# Mutating a minibinder against a DUF3301 protein

The target is a bacterial DUF3301 domain-containing protein.

Target sequence: MGEMFAILLLILGAGAFWHQRRQAELAWQYMRRYCQHHDLQLLSLARSHRALAHQPLRLLTYYEFEFSSDGESHYLGQLRMQGLQVVGVELPPHRVPTL

Starting minibinder: MSERERRLAERREYEREYYRRKREEEGGYYEYMAEEEREIYEAMIEMAEDIIRNPGLSEATRRLAIAFAEAVKAELA

Modelled complex:
């Protein structure tokens, strides 16, 4: 009787677990490429929170990352993901090295 | 912002500062897990352990729950 319910819970749990791991891997890969393309040094990446957006209704995951533009200063940016896709990157003003 | 959200934001700020200091001391990239996300993984482990302890379920189902719990525990380590 309860075995079908137990299997359903395991499937849902495994799916959620896999999705969360996969999303983090994609966020990391994207930020690595983004920082390499823009000559930035990626220092850290972490999930911050999730938010439910309206019109259309969707679940957003926010990541915070720390980067350096010249190796001496630290800045905080924000990466937004929806499912397994990056939907936005926000950078604060930062120094650009002269060399 | 709810009080729970504020507490989580404060915890995340503490963790970010801690790993920033470690990064500066060791020179490298660090990734860390927010407290809220750790709680979710712990709930997944609890669910799996409830299944493991249920004698009314098949051996195959309990073995799947064991495997799932081990995978989630590895992520927490």

Every structure here, and every gain, loss or tie in binding, is computed rather than measured.

## Design 1: E31M

E31M appears to have no effect on predicted binding, so the starting design remains the reference, the best design so far. In a binder loop, E31 only grazes the target's L45. Methionine settles against the target's A24 and L45, but the binder's Y32 loses contact with the target's A46. The gain and loss may cancel.

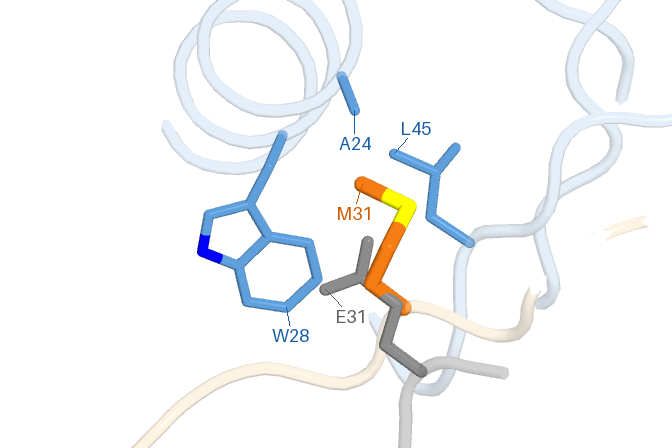
E31M, with the old side chain in gray, the new one in orange and target residues A24, W28 and L45 in blue. Here and below, any dashes link polar atoms that lie close in one sampled model; only those that persist from model to model count as bonds in the text.

## Design 2: F68V

What F68V does to predicted binding is reduce it sharply. F68, on the binder's third helix, lies across the target's L10, G13, A14 and F17. Glycine and alanine leave room on a helix surface for a broad ring, and valine is probably too short to fill that space. The variant cannot be placed confidently on the target.

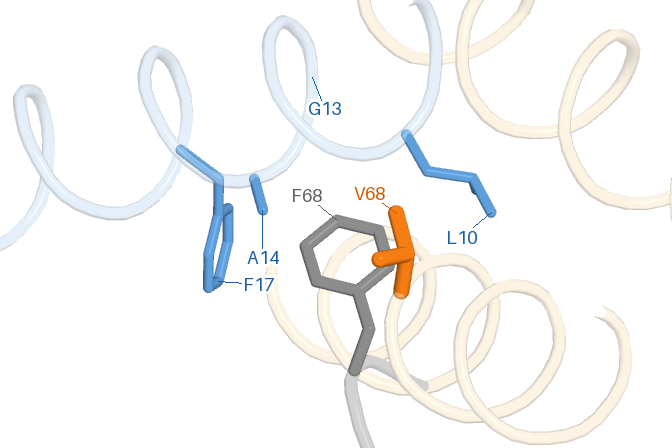
F68V with target residues L10, G13, A14 and F17.

## Design 3: M47T

Against the target, M47T is predicted to perform worse than the reference. M47 reaches from the binder's second helix to the target's L9 and L10. The variant yields no reliable complex, but threonine, being shorter, more polar and less suited to helices, is plausibly a poor partner for these leucines.

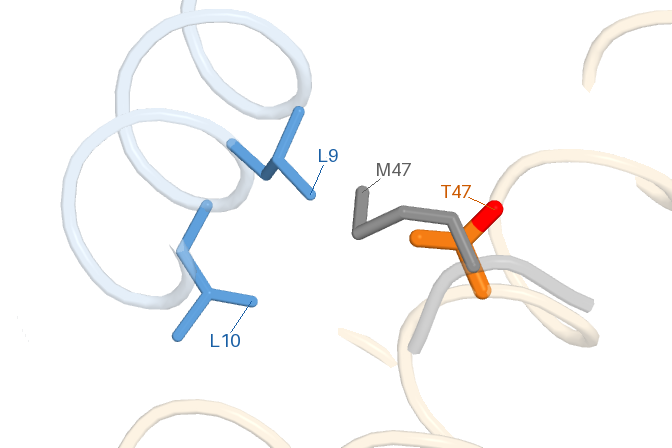
M47T beside the target's L9 and L10.

## Design 4: R20K

Compared with the reference, R20K produces equivalent predicted binding and is not kept. Neither arginine nor lysine holds a steady contact with the target from this position in the first helix, and the positive charge is preserved.

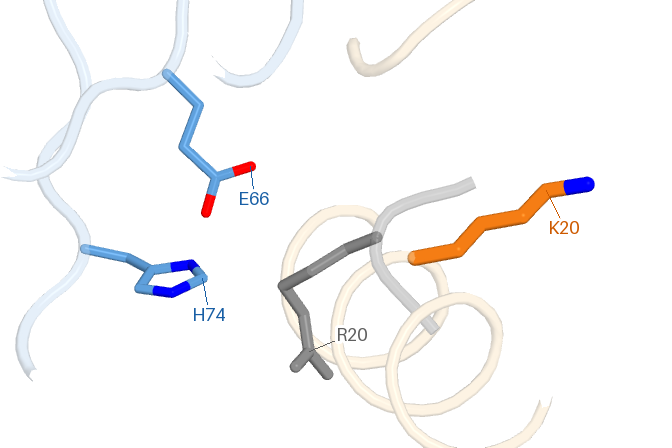
R20K with target residues E66 and H74.

## Design 5: I40E

Incorporating I40E is expected to boost affinity, and this design becomes the reference. Isoleucine at this site in the second helix has no stable partner on the target, whereas glutamate forms a salt bridge with the target's R47. Elsewhere, the binder's R20 gains a salt bridge to the target's E66 and a hydrogen bond to its H74, and the binder's E37 gains a hydrogen bond to the target's Q20. Pairing an acid with R47 is the likeliest source of the improvement.

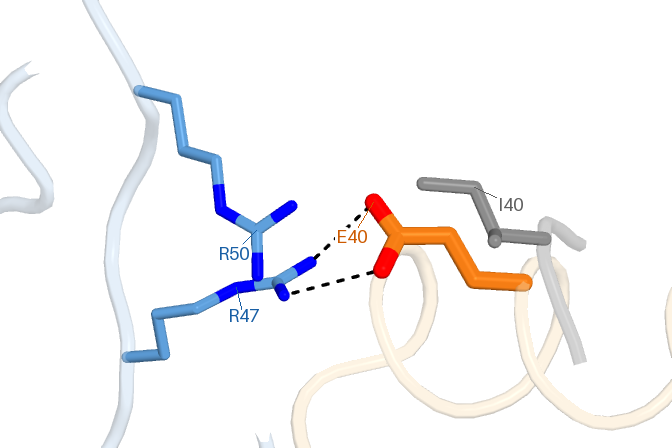
I40E with the target's R47 and R50.

## Design 6: V72A

V72A appears to impair predicted binding. V72, in the third helix, rests against the target's F17, and alanine no longer holds that contact. Other contacts shift both ways: the binder's E40 gains a salt bridge to the target's R50, for example, while the binder's Y41 slips off the target's Q20. The likely cost is thinner hydrophobic cover for F17.

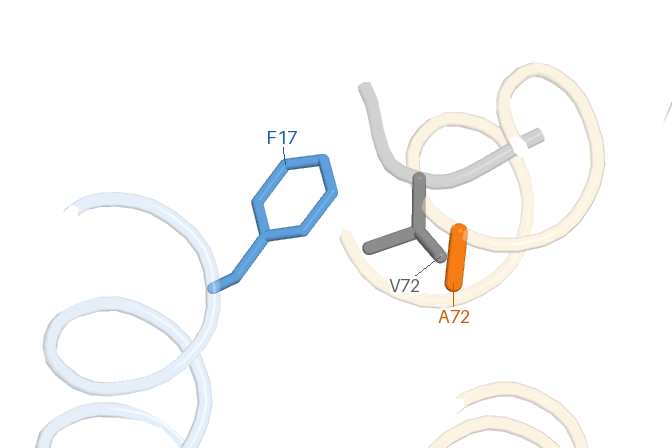
V72A beside the target's F17.

## Design 7: Y29P

The predicted effect of Y29P is to improve binding, making this the new reference. Y29, in a binder loop, contacts the target's W28 and L43. Proline keeps both and adds L42. Nearby, the binder's Y30 and Y32 form backbone hydrogen bonds with L45 in a target strand, although the binder's R12, R20 and E31 give up contacts. Proline restricts the backbone, so it may hold the loop in a shape that pairs well with that strand.

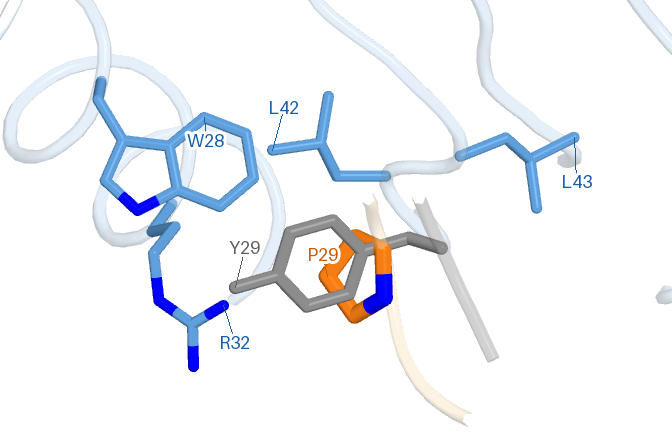
Y29P with target residues W28, R32, L42 and L43.

## Design 8: E40I

E40I performs far worse than the reference in the predictions. Restoring isoleucine removes this position's salt bridge to the target's R47. The binder's E37 picks up salt bridges to the target's R47 and R50, but the binder's Y32 loses packing against the target's S44 and L45, among other shifts. Together with design 5, this suggests that an acid at position 40 matters with either version of the loop.

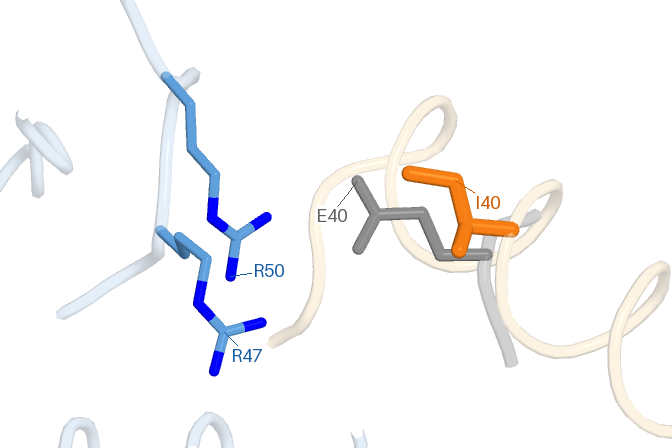
E40I with the target's R47 and R50.

## Design 9: F68Q

F68Q produces looser predicted binding than the reference. Glutamine hydrogen-bonds to the backbone of the target's A14, but gives up the ring's packing across L10, G13, A14 and F17. Since valine also falls short here, this patch seems to need a side chain that is both large and hydrophobic.

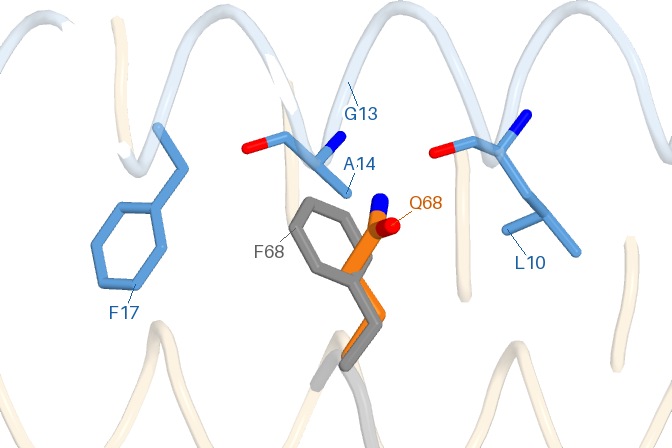
F68Q with target residues L10, G13, A14 and F17.

## Design 10: S58K

Incorporating S58K is not expected to alter affinity, and serine stays. S58, in the loop before the third helix, hydrogen-bonds to the target's E3 through both backbone and side chain. Lysine keeps the backbone bond and lies against E3 without forming a salt bridge. The backbone may be what counts here, and nearby opposite charges do not guarantee a gain.

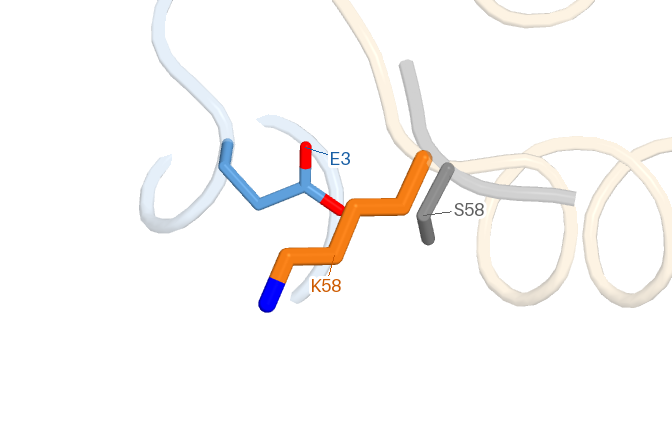
S58K beside the target's E3.

## Design 11: Y41L

Y41L appears to weaken modelled binding. From the second helix, Y41 spans the target's F17 and Q20, while leucine retains only F17. Hydrophobicity alone seems insufficient, perhaps because the longer, flatter tyrosine can cover both an aromatic residue and its polar neighbor.

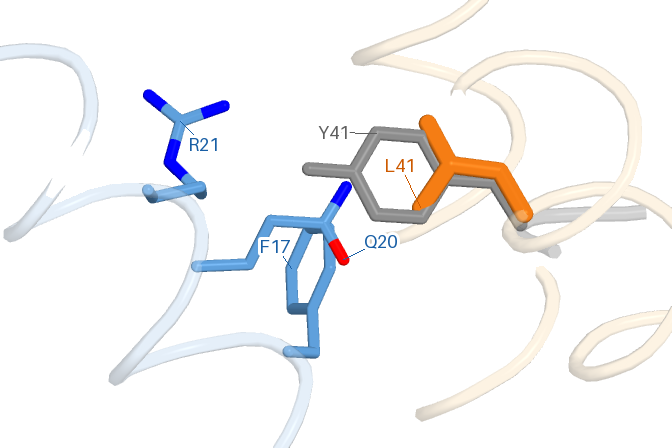
Y41L with target residues F17, Q20 and R21.

## Design 12: E31Q

What E31Q does to predicted binding is improve it, and the mutation joins I40E and Y29P in the reference. Before the change, the loop's E31 rests against the target's W28. Glutamine keeps that contact, adds the target's L45 and hydrogen-bonds to the backbone of its A24.

The two side chains are nearly the same shape, but an amide can donate a hydrogen bond to a backbone carbonyl and a charged carboxylate cannot. Methionine reaches A24 and L45 without benefit in design 1, albeit in the original loop, which points to the hydrogen bond as the useful addition.

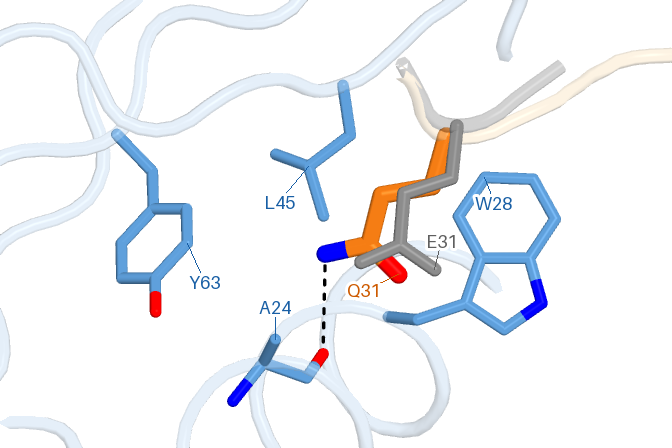
E31Q with target residues A24, W28, L45 and Y63.

## Design 13: L64Y

Against the target, L64Y is predicted to perform on par with the reference, so it is not carried forward. L64, in the third helix, only brushes the target's L10. Tyrosine makes fuller contact, but the binder's F68 loses its own hold on L10, so one contact may simply replace another.

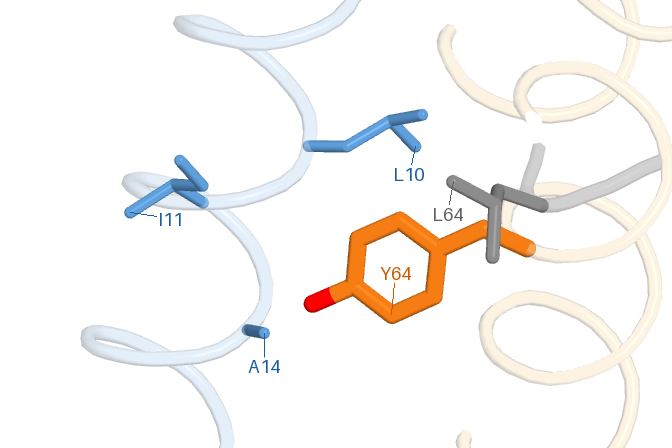
L64Y with the target's L10, I11 and A14.

## Design 14: I51Y

Relative to the reference, I51Y gives looser computed binding. I51, in the second helix, fits against the target's A6 and L10, and tyrosine adds L9. However, the binder's M47 and F68 both lose the target's L10, and the binder's M44 loses the target's A16. New contacts from the binder's E37 and Y41 to the target's R21 apparently do not compensate. The bulkier ring probably pushes its neighbors out of position.

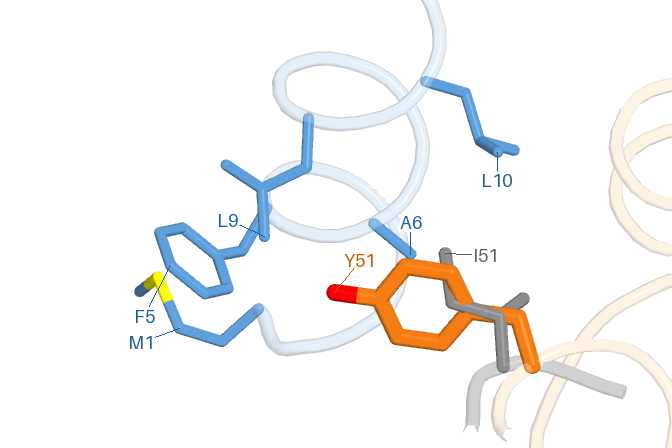
I51Y with target residues M1, F5, A6, L9 and L10.

## Design 15: L64G

Incorporating L64G is predicted to leave affinity about the same, and the reference stands. Glycine, like leucine, makes only marginal contact with the target's L10. With both enlargement and removal of the side chain tolerated, position 64 seems to contribute little to the interface.

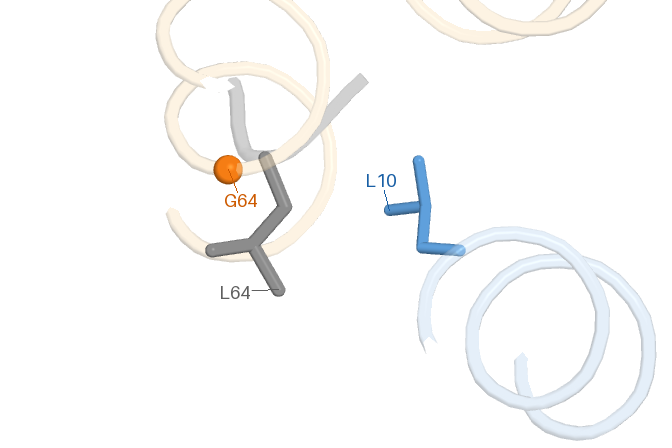
L64G beside the target's L10.

## Design 16: E37I

E37I appears to impair predicted binding severely. E37, in the second helix, hydrogen-bonds to the target's Q20 and lies against Q20 and R47. Isoleucine keeps only the R47 contact. The binder's E40 takes up a hydrogen bond to Q20, but the binder's loop loosens: Q31 loses its bond to the target's A24, and both Q31 and Y32 lose packing against the target's L45. Glutamate probably suits this polar patch and helps keep the nearby loop seated.

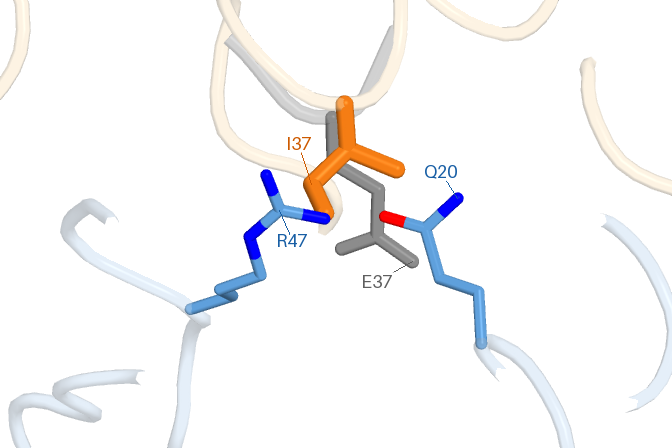
E37I with the target's Q20 and R47.

## Design 17: Q31I

The predicted effect of Q31I is to reduce binding greatly. Isoleucine still touches the target's W28, but loses L45 and cannot hydrogen-bond to the A24 backbone through its side chain. This supports a specific role for the amide, and branching close to the backbone may also fit the loop poorly.

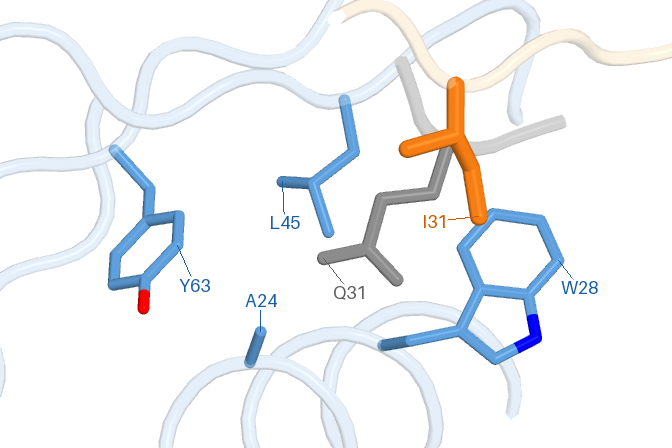
Q31I with target residues A24, W28, L45 and Y63.

## Design 18: N54E

Compared with the reference, N54E produces equivalent modelled binding and is not kept. N54, in the loop after the second helix, scarcely reaches the target's M1. Glutamate rests against M1 and hydrogen-bonds to its backbone, while the binder's L57 loses contact with the target's A6. The trade may be even, and contacts with a chain end, which is often mobile, may be worth little.

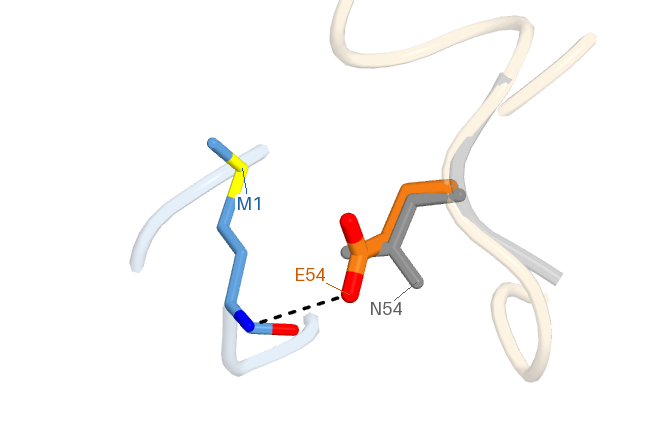
N54E beside the target's M1.

## The best design

The best overall is design 12, which carries Y29P+E31Q+I40E and is predicted to bind far better than the start, with a confidently modelled interface.

Final sequence: MSERERRLAERREYEREYYRRKREEEGGPYQYMAEEEREEYEAMIEMAEDIIRNPGLSEATRRLAIAFAEAVKAELA

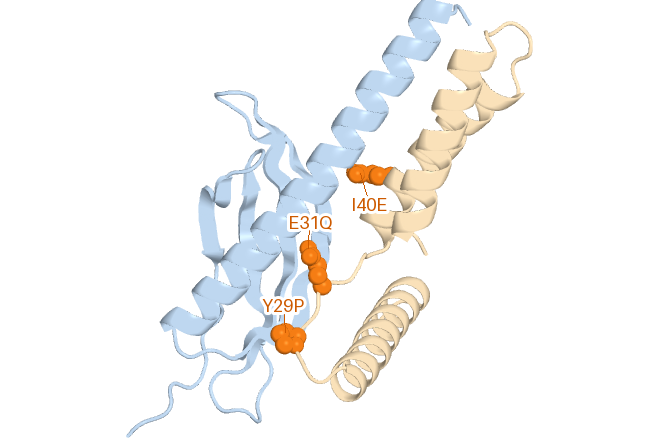
The final complex, with the target in pale blue, the binder in pale orange and the side chains of Y29P+E31Q+I40E as orange spheres.

## What this target wants from a binder

Along the target's helix from A6 to F17, the predictions favor closely fitted hydrophobic side chains. On the binder, that means aromatic rings at positions 41 and 68, a long nonpolar methionine at 47, a compact isoleucine at 51 and valine at 72.

Around the target's Q20, R47 and R50, they favor glutamates at binder positions 37 and 40. Beside the target's W28 and its L42 to A46 strand, they favor a binder loop that pairs backbone to backbone, with proline at 29 and glutamine at 31 to donate a hydrogen bond to the target's A24.

The changes to avoid, according to the predictions, are smaller or more polar residues at binder positions 47 and 68, smaller ones at 41 and 72, a bulky ring at 51, and isoleucine at 31, 37 or 40. The substitutions tried at 20, 54, 58 and 64 make little predicted difference, even when they add a contact, so any new contact has to be weighed against those it displaces.